# Editing a minibinder against a Listeria nuclear transport factor 2 family protein

The starting design is a 76-residue minibinder that lays its second helix against the target, a nuclear transport factor 2 family protein from Listeria.

Target sequence: MTAKAYKIAGGVLLVFSLWLNWHTYTQNNSLEKELKTEEQHTQKRKKAYEDEKHAKKIAEKNEGETVETQEKKDVAYQQNHVMEEQLSWNNEALRALFSYHNLAEREENLSYYLTEEQKKKMVLAKSDSDNADGSASLQTQSSFYQSINENSFSTWNVVEVEMEAEGIKTPISLLANLNFTLEEGKWLLSRMEFQENK

Starting binder sequence: GITIEELVEEAKRKGVQVPPKGLLYMMLDMFQSADEDFEPGQINPNSPSYKSFAESMKEKYPEFYEVLEEALKKAA

Modelled complex:
Amino acid sequence: MTAKAYKIAGGVLLVFSLWLNWHTYTQNNSLEKELKTEEQHTQKRKKAYEDEKHAKKIAEKNEGETVETQEKKDVAYQQNHVMEEQLSWNNEALRALFSYHNLAEREENLSYYLTEEQKKKMVLAKSDSDNADGSASLQTQSSFYQSINENSFSTWNVVEVEMEAEGIKTPISLLANLNFTLEEGKWLLSRMEFQENK
Amino acid sequence: GITIEELVEEAKRKGVQVPPKGLLYMMLDMFQSADEDFEPGQINPNSPSYKSFAESMKEKYPEFYEVLEEALKKAA
């Protein structure tokens, strides 16, 4: 009985050892594959880091050359923004001048866009306007900009205006020369001249 | 000078086609309001902007323009 037990135990140990050797062998193969994959991942990460570092070096070199160009673009952007703001004030002034339902409305709307000196002249011009009234509508506009200095600009505007009085509509084509000055953050109309455009 | 009211009455008396009075006030205000000696409803032939007003009237209302020019000669 004891000799048969040793033979059975020896057989079990041999099978277990073969099983352990087989299990260890397959586990080693999986571990080698994981190490190889990890090395490839590390090399990909290292290459990505080197590629990023190279791209950063190119960006730093381009940034040096681009800084001078970017400064010129920043100045041009600021100049265009100022011109766009100035032209916005010009367009609002033209709308106030030529789009109204009555002269009282025109005076009220226009006063926001005038210097105090110009506003005083317009008030005097309206002192007897209750005898006649009319409306106007700005139909078309073509504006030409001219910078004068940091605190002033001018425009030349070809406008088509429909004036209506006593039920009669009268089209007028005008050349409007408008001068603006900067006062307290506002581009106010300081001078205006009008000619009929033929 | 002459007032718009005087000119319109003279033109009516002569049977000339008269522009709407509101148009005359708006055009004078537009062309002459920047002048230092501007007075509402007054046509001043010596103002810097009179030529523009007069040329507009001559083109659009030629008979009325002739009444205007004749009246200004008499006032001179």
């Amino acid at each position: 009985m004891t000799a048969k037990a040793y033979k059975i135990a020896g057989g079990v140990l041999l099978v277990f050892s073969l099983w352990l050797n087989w299990h260890t062998y397959t586990q080693n193969n999986s571990l080698e594959k994981e190490l190889k994959t990890e090395e490839q991942h590390t090399q990909k990460r290292k290459k990505a880091y080197e590629d990023e570092k190279h791209a950063k070096k190119i960006a730093e070199k381009n940034e040096g050359e681009t800084v001078e160009t970017q400064e010129k673009k920043d100045v041009a952007y600021q100049q265009n923004h100022v011109m766009e703001e100035q032209l916005s004030w010009n367009n609002e002034a033209l709308r106030a001048l030529f789009s109204y339902h009555n002269l009282a409305e025109r005076e009220e709307n226009l006063s926001y866009y005038l210097t105090e000196e110009q506003k005083k002249k317009m008030v005097l011009a309206k002192s007897d306007s209750d005898n006649a009234d009319g409306s106007a509508s700005l139909q078309t506009q073509s504006s030409f900009y001219q910078s004068i200095n940091e605190n002033s600009f001018s425009t030349w505007n070809v406008v088509e205006v429909e004036m209506e009085a006593e039920g009669i509509k009268t089209p007028i084509s005008l050349l409007a020369n408008l001068n603006f000055t900067l006062e307290e953050g506002k581009w106010l109309l300081s001078r205006m001249e009008f000619q009929e455009n033929k | 000078g002459i007032t718009i009211e005087e000119l319109v009455e003279e033109a009516k008396r002569k049977g000339v086609q008269v522009p709407p009075k509101g148009l005359l006030y708006m055009m004078l205000d537009m062309f002459q309001s920047a002048d230092e000696d501007f007075e509402p409803g007054q046509i001043n032939p010596n103002s810097p902007s009179y030529k523009s007003f007069a040329e507009s009237m001559k083109e659009k209302y030629p008979e009325f323009y002739e009444v205007l020019e004749e009246a200004l000669k008499k006032a001179a």

The binder's Leu23, Met26, Met30 and Phe31 cover a largely nonpolar patch that includes target strand residues Met163, Leu174 and Phe194. Salt bridges join binder Asp29 to target Arg106, and binder Lys60 to target Glu196.

All structures and binding outcomes here are computed, and none comes from an assay. Each edit is made to the incumbent, the best binder so far.

## Glu55Asn

Would Glu55Asn be worth keeping? Not especially; predicted binding barely changes, and the starting design stays. Either side chain on the third helix only grazes target Glu196. Binder Lys60 trades its salt bridge for packing on target Ile172 and a hydrogen bond to the target's Pro171 backbone.

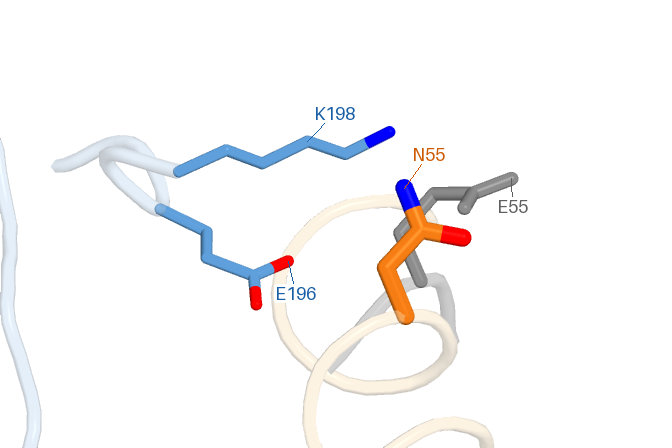
Glu55Asn is shown with the old side chain gray, the new one orange, and target Glu196 and Lys198 blue. Each close-up shows one of several predicted models, with close polar atoms joined by dashes; some don't hold up in repeat predictions, and the text doesn't count them.

## Gly22Gln

Is the Gly22Gln design a stronger or weaker binder than the incumbent? Weaker, by prediction. The second-helix glycine lies lightly against target Ala132, Asp133, Ala165 and Glu166. Glutamine may be too long here, but no reliable pose emerges to confirm that.

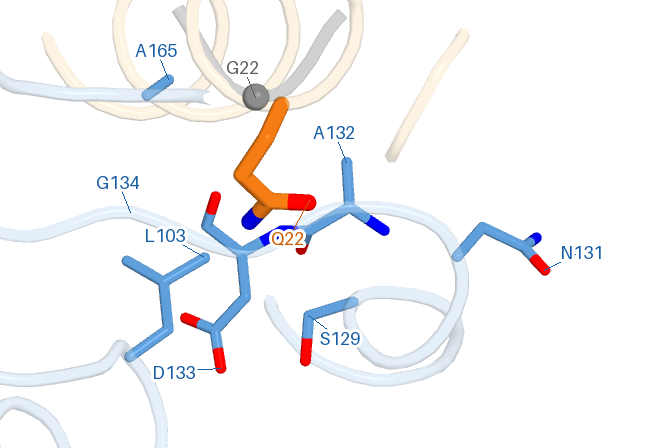
Gly22Gln is overlaid on the incumbent's pose, near target Ala132, Asp133 and Ala165.

## Tyr25Glu

Would Tyr25Glu make the design bind any differently? Yes, it is expected to bind more weakly. Tyrosine rests on target Ala132, whereas the glutamate design cannot be placed confidently. A charged group probably replaces the ring's packing poorly.

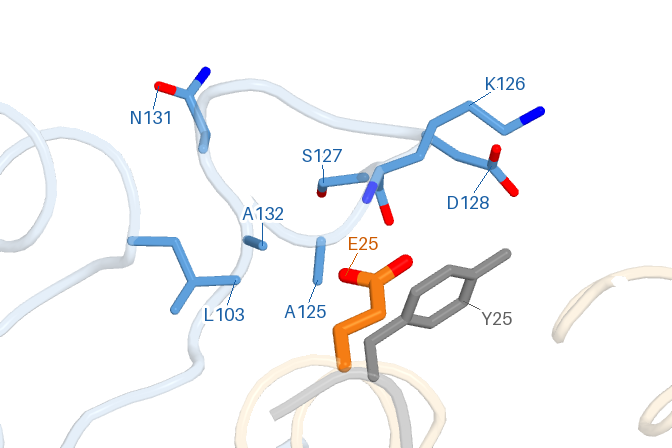
Tyr25Glu appears with target Ala125, Asp128 and Ala132.

## Ala34Tyr

If Ala34Tyr were adopted, would it help? Not really; modelled binding is about level, so alanine stays. This loop alanine skims target Lys121 and Met192, while tyrosine packs against target Met192 and Phe194. Binder Ser52 also meets target Gln195, yet the added contacts bring no evident gain.

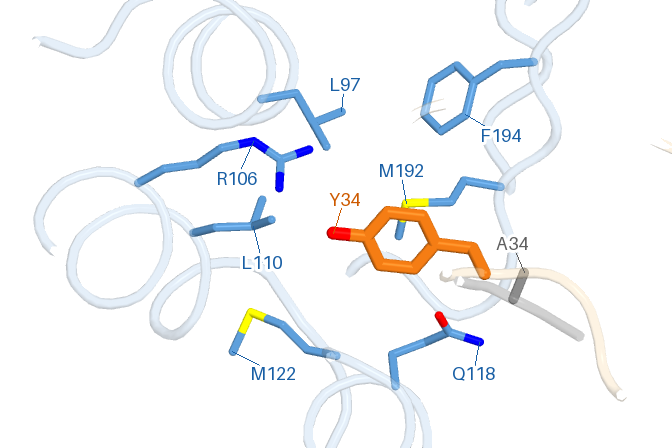
Ala34Tyr appears with target Met192 and Phe194.

## Tyr25Ser

Does Tyr25Ser give a stronger or weaker binder? A weaker one is predicted. Its placement is uncertain, and serine presumably cannot match the ring's packing on target Ala132. Since serine is neutral, added charge alone cannot explain the losses at this position.

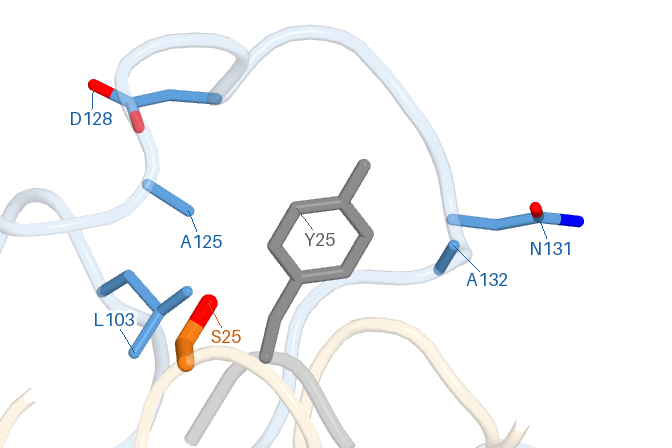
Tyr25Ser is drawn beside target Asn131 and Ala132.

## Met26Leu

Would Met26Leu alter binding? Yes, computed binding weakens. Methionine nestles among target Tyr100, Leu103, Gly134 and Met163, while leucine yields no dependable pose. Both are hydrophobic, so leucine's shorter, branched shape may be the difficulty.

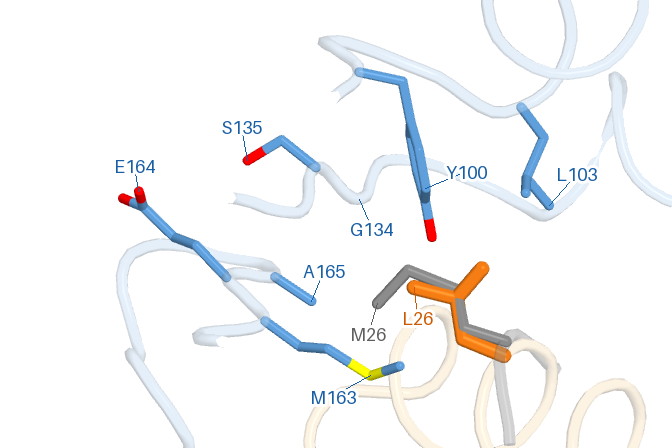
Met26Leu is drawn among target Tyr100, Leu103, Gly134 and Met163.

## Lys60Phe

Is Lys60Phe worth adopting? No, predicted binding declines. From the third helix, lysine leans on target Thr170 and pairs with target Glu196. Phenylalanine cannot form that salt bridge, a plausible cost, though the new arrangement is unresolved.

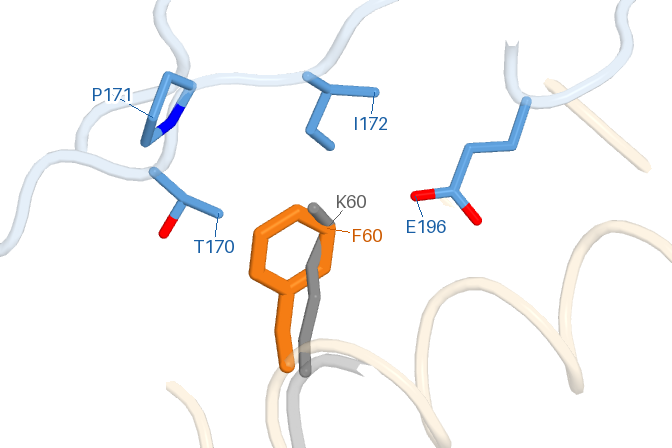
Lys60Phe appears with target Thr170 and Glu196.

## Leu23Ser

Is the Leu23Ser design stronger or weaker than the incumbent? Weaker, as modelled. Leucine packs against target Met163 and Thr170; serine only brushes target Ala165 and Thr170. Binder Met30 also loses contact with target Leu174, suggesting that nonpolar bulk here helps seat the helix.

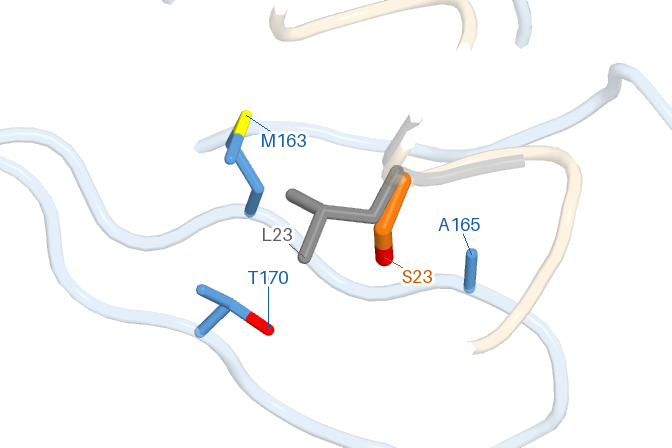
Leu23Ser is shown beside target Met163, Ala165 and Thr170.

## Asp29Gln

Would the Asp29Gln design bind any differently? Essentially no differently, by prediction, so aspartate remains. The salt bridge to target Arg106 gives way to a hydrogen bond with the backbone of target Val123. One polar contact may compensate for the other.

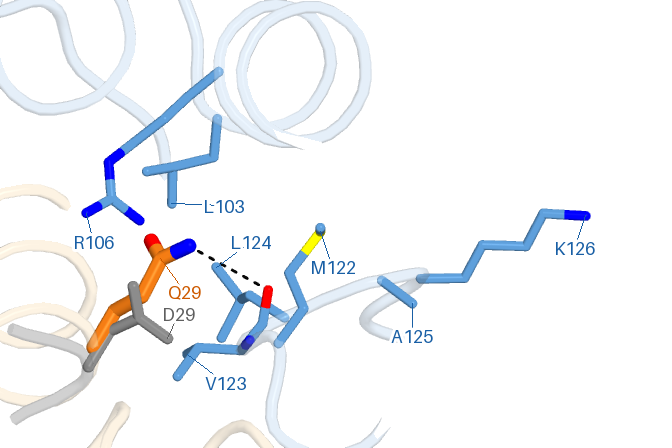
Asp29Gln appears with target Arg106 and Val123.

## Tyr25Asp

Would Tyr25Asp be worth keeping? No, computed binding falls sharply. The ring that covers target Ala132 is gone, and no trustworthy pose remains. Glutamate, serine and aspartate all remove that ring; aspartate may additionally suffer from its poor fit in helices or repulsion from target Asp128.

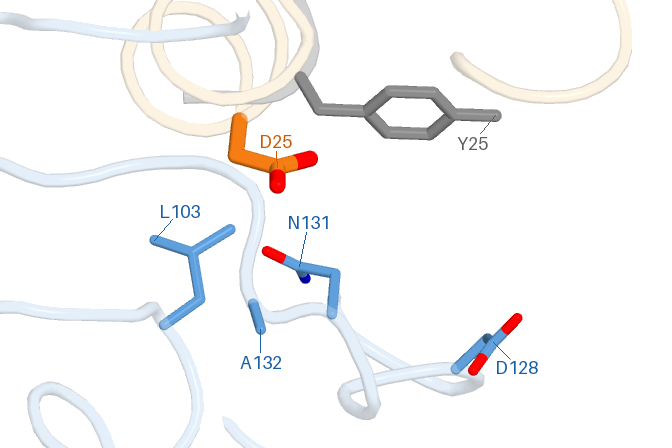
Tyr25Asp is drawn near target Asp128 and Ala132.

## Met26Ala

Does Met26Ala strengthen or weaken binding? It is predicted to weaken it. A methyl group probably leaves empty the space methionine fills between target Tyr100 and Met163, although this design's position on the target is unclear.

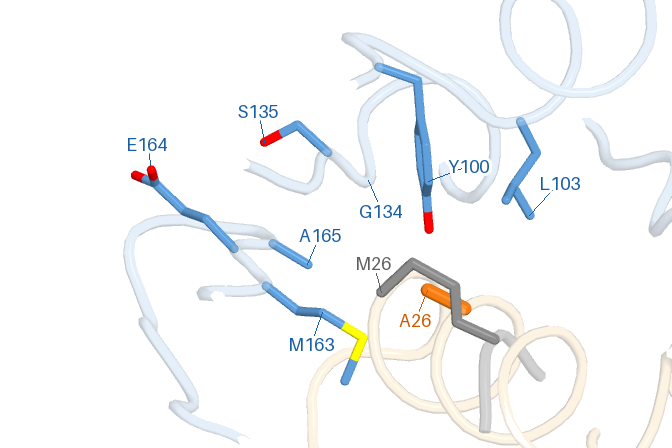
Met26Ala is shown among target Tyr100, Gly134 and Met163.

## Met26Gln

Would Met26Gln make the design bind any differently? Yes, more strongly in the prediction, and it becomes the incumbent. Glutamine retains methionine's packing on target Gly134 and Met163, though not Leu103, and hydrogen-bonds to target Tyr100 and the backbone of target Ser135. Taken with leucine and alanine, this suggests a pocket that needs methionine's reach and rewards a polar tip.

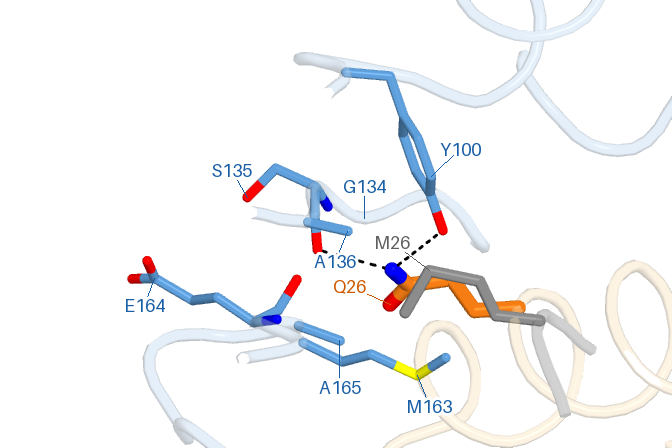
Met26Gln is shown among target Tyr100, Gly134, Ser135 and Met163.

## Met30Glu

If Met30Glu were adopted, would it be worth keeping? No, predicted binding drops steeply. In the incumbent, methionine lies against target Phe98, Met163, Leu174 and Phe194. Glutamate gives no convincing pose, probably because burying a charge among these nonpolar residues is costly.

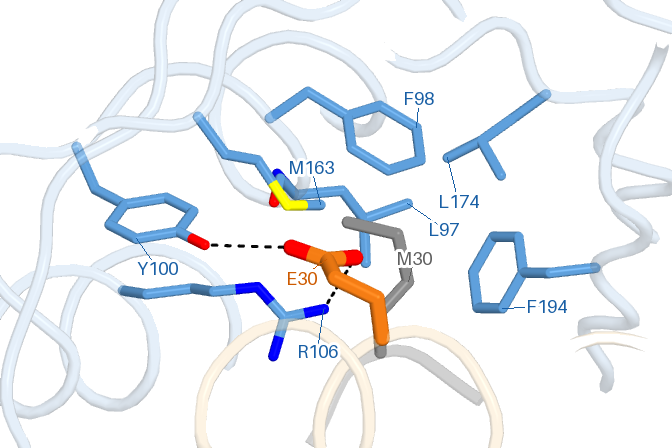
Met30Glu appears with target Phe98, Met163, Leu174 and Phe194.

## Phe38Tyr

Is the Phe38Tyr design a stronger or weaker binder? Neither; it is modelled about on par, and the incumbent stands. Either ring at this loop position rests on target Val123, and the hydroxyl adds no apparent contact.

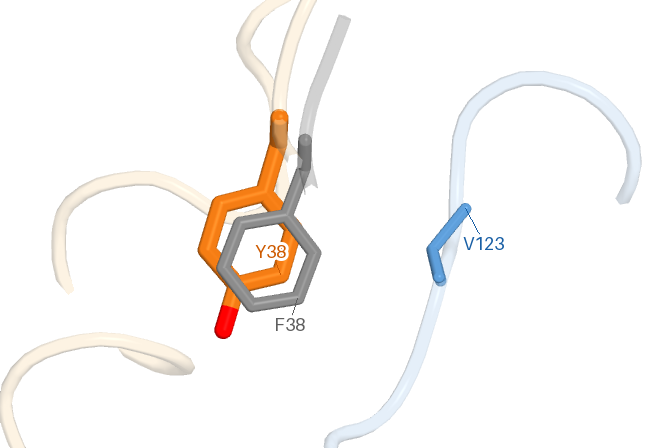
Phe38Tyr is drawn beside target Val123.

## Gly22Val

Would Gly22Val change binding strength? Hardly, by prediction, so glycine stays. Valine also touches the target only lightly, but the binder shifts. Its Leu23 moves from target Thr170 to Ala165, and its Ser33 and Ala34 reach target Met192 and Glu193. Meanwhile binder Lys21 and Tyr25 lose their contacts with target Glu166 and Ala132, respectively. The gains and losses seem to cancel.

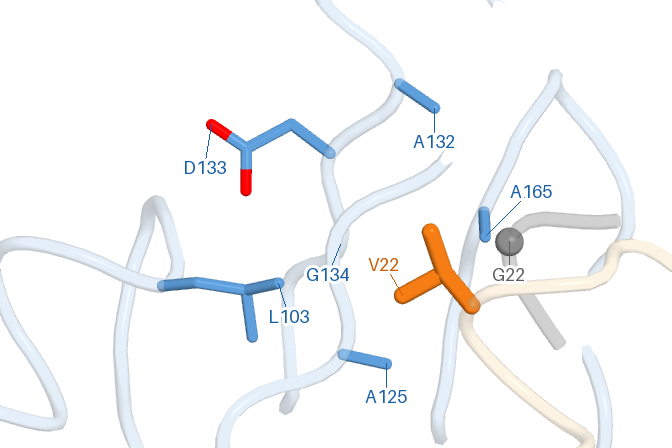
Gly22Val appears with target Ala132, Asp133, Gly134 and Ala165.

## Phe38Arg

Is Phe38Arg worth adopting? Yes, computed binding improves, and the edit joins Met26Gln in the incumbent. Packing at this position moves from target Val123 to Lys121. Binder Ser33 and Ala34 settle against target Met192 and Glu193, while binder Phe31 leaves target Leu174. A long, flexible, polar side chain may suit this edge better than either ring, though the contacts do not single out a cause.

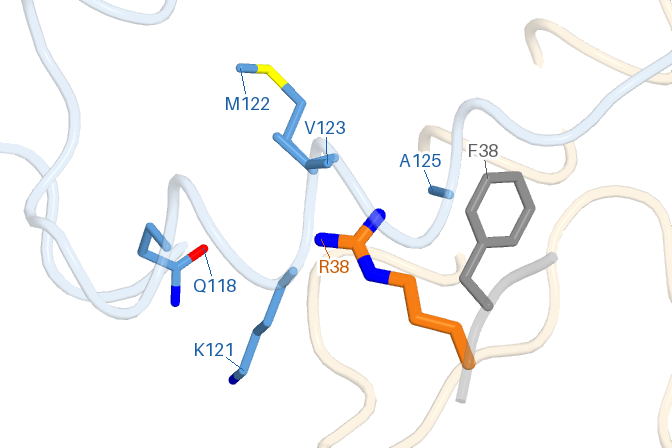
Phe38Arg is drawn beside target Lys121 and Val123.

## Ala34Pro

Is the Ala34Pro design stronger or weaker than the incumbent? Far weaker, as predicted. Proline exchanges alanine's contact with target Glu193 for target Arg191 and Met192. Binder Phe31 gains target Leu174 and Glu196, while binder Ser33 loses target Met192. These contacts do not explain so large a loss; proline's rigid backbone may strain the loop, which tolerates tyrosine in an earlier design.

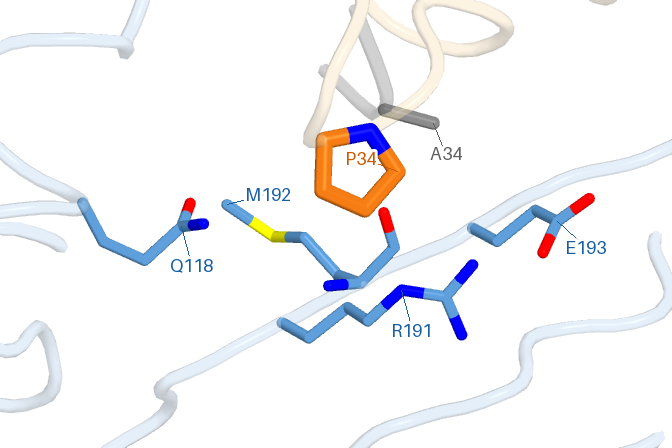
Ala34Pro appears with target Arg191, Met192 and Glu193.

## Met30Leu

Would Met30Leu leave the design binding any differently? Yes, it is expected to bind more strongly, and the edit is kept. Methionine in the incumbent touches target Leu174 and Phe194; leucine packs against target Phe98, Arg106 and Phe194. Binder Gln26 gains packing on target Leu103 and a hydrogen bond from its own backbone to target Arg106, and binder Glu5 bonds to target Ser127. Binder Tyr25, Ser33 and Ala34 lose some packing. Unlike glutamate, leucine keeps the site nonpolar, and its compact shape may seat the helix better.

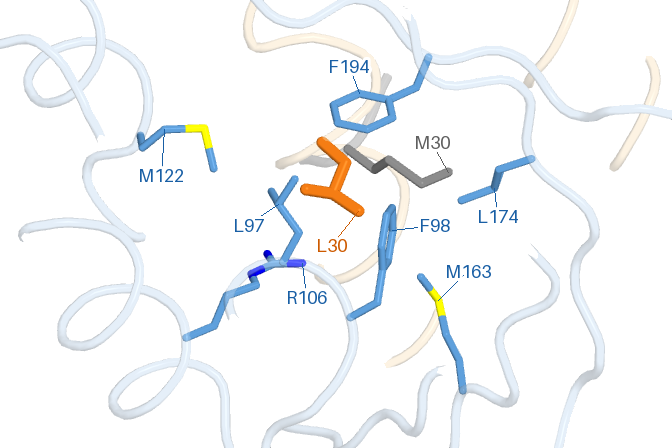
Met30Leu is shown among target Phe98, Arg106, Leu174 and Phe194.

## What this target wants from a binder

The best design carries Met26Gln, Met30Leu and Phe38Arg, and is predicted to bind far better than the start.

Final binder sequence: GITIEELVEEAKRKGVQVPPKGLLYQMLDLFQSADEDREPGQINPNSPSYKSFAESMKEKYPEFYEVLEEALKKAA

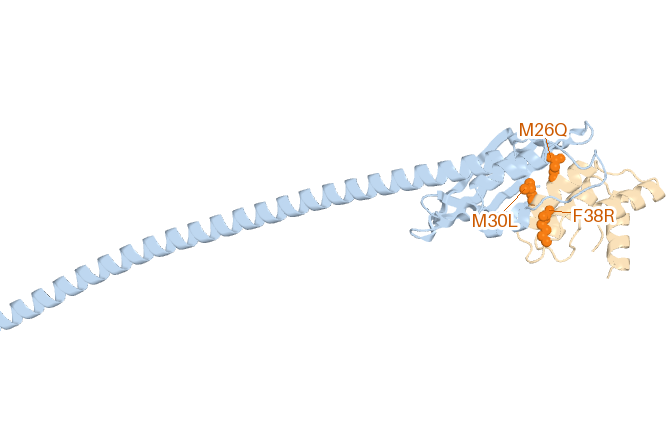
The final complex shows the target in pale blue and the binder in pale orange, with Met26Gln, Met30Leu and Phe38Arg as orange spheres.

The predictions favor an interface carried by the binder's second helix. Its Leu23 and Leu30 supply nonpolar bulk against target Met163, Phe98 and Phe194, alongside binder Phe31, which no edit tests. At binder position 25 they favor tyrosine's ring over target Ala132, and at 26 a long side chain whose amide tip reaches target Tyr100 and Ser135.

Around that core, they favor binder Arg38, which in the final model hydrogen-bonds to the backbones of target Lys121 and Val123, and lysine over phenylalanine at binder position 60, opposite target Glu196. Binder positions 29 and 55 tolerate neutral amides.

In the binder, the predictions disfavor acidic side chains at 25 or 30, small ones at 23, 25 or 26, leucine at 26, glutamine at 22 and proline at 34.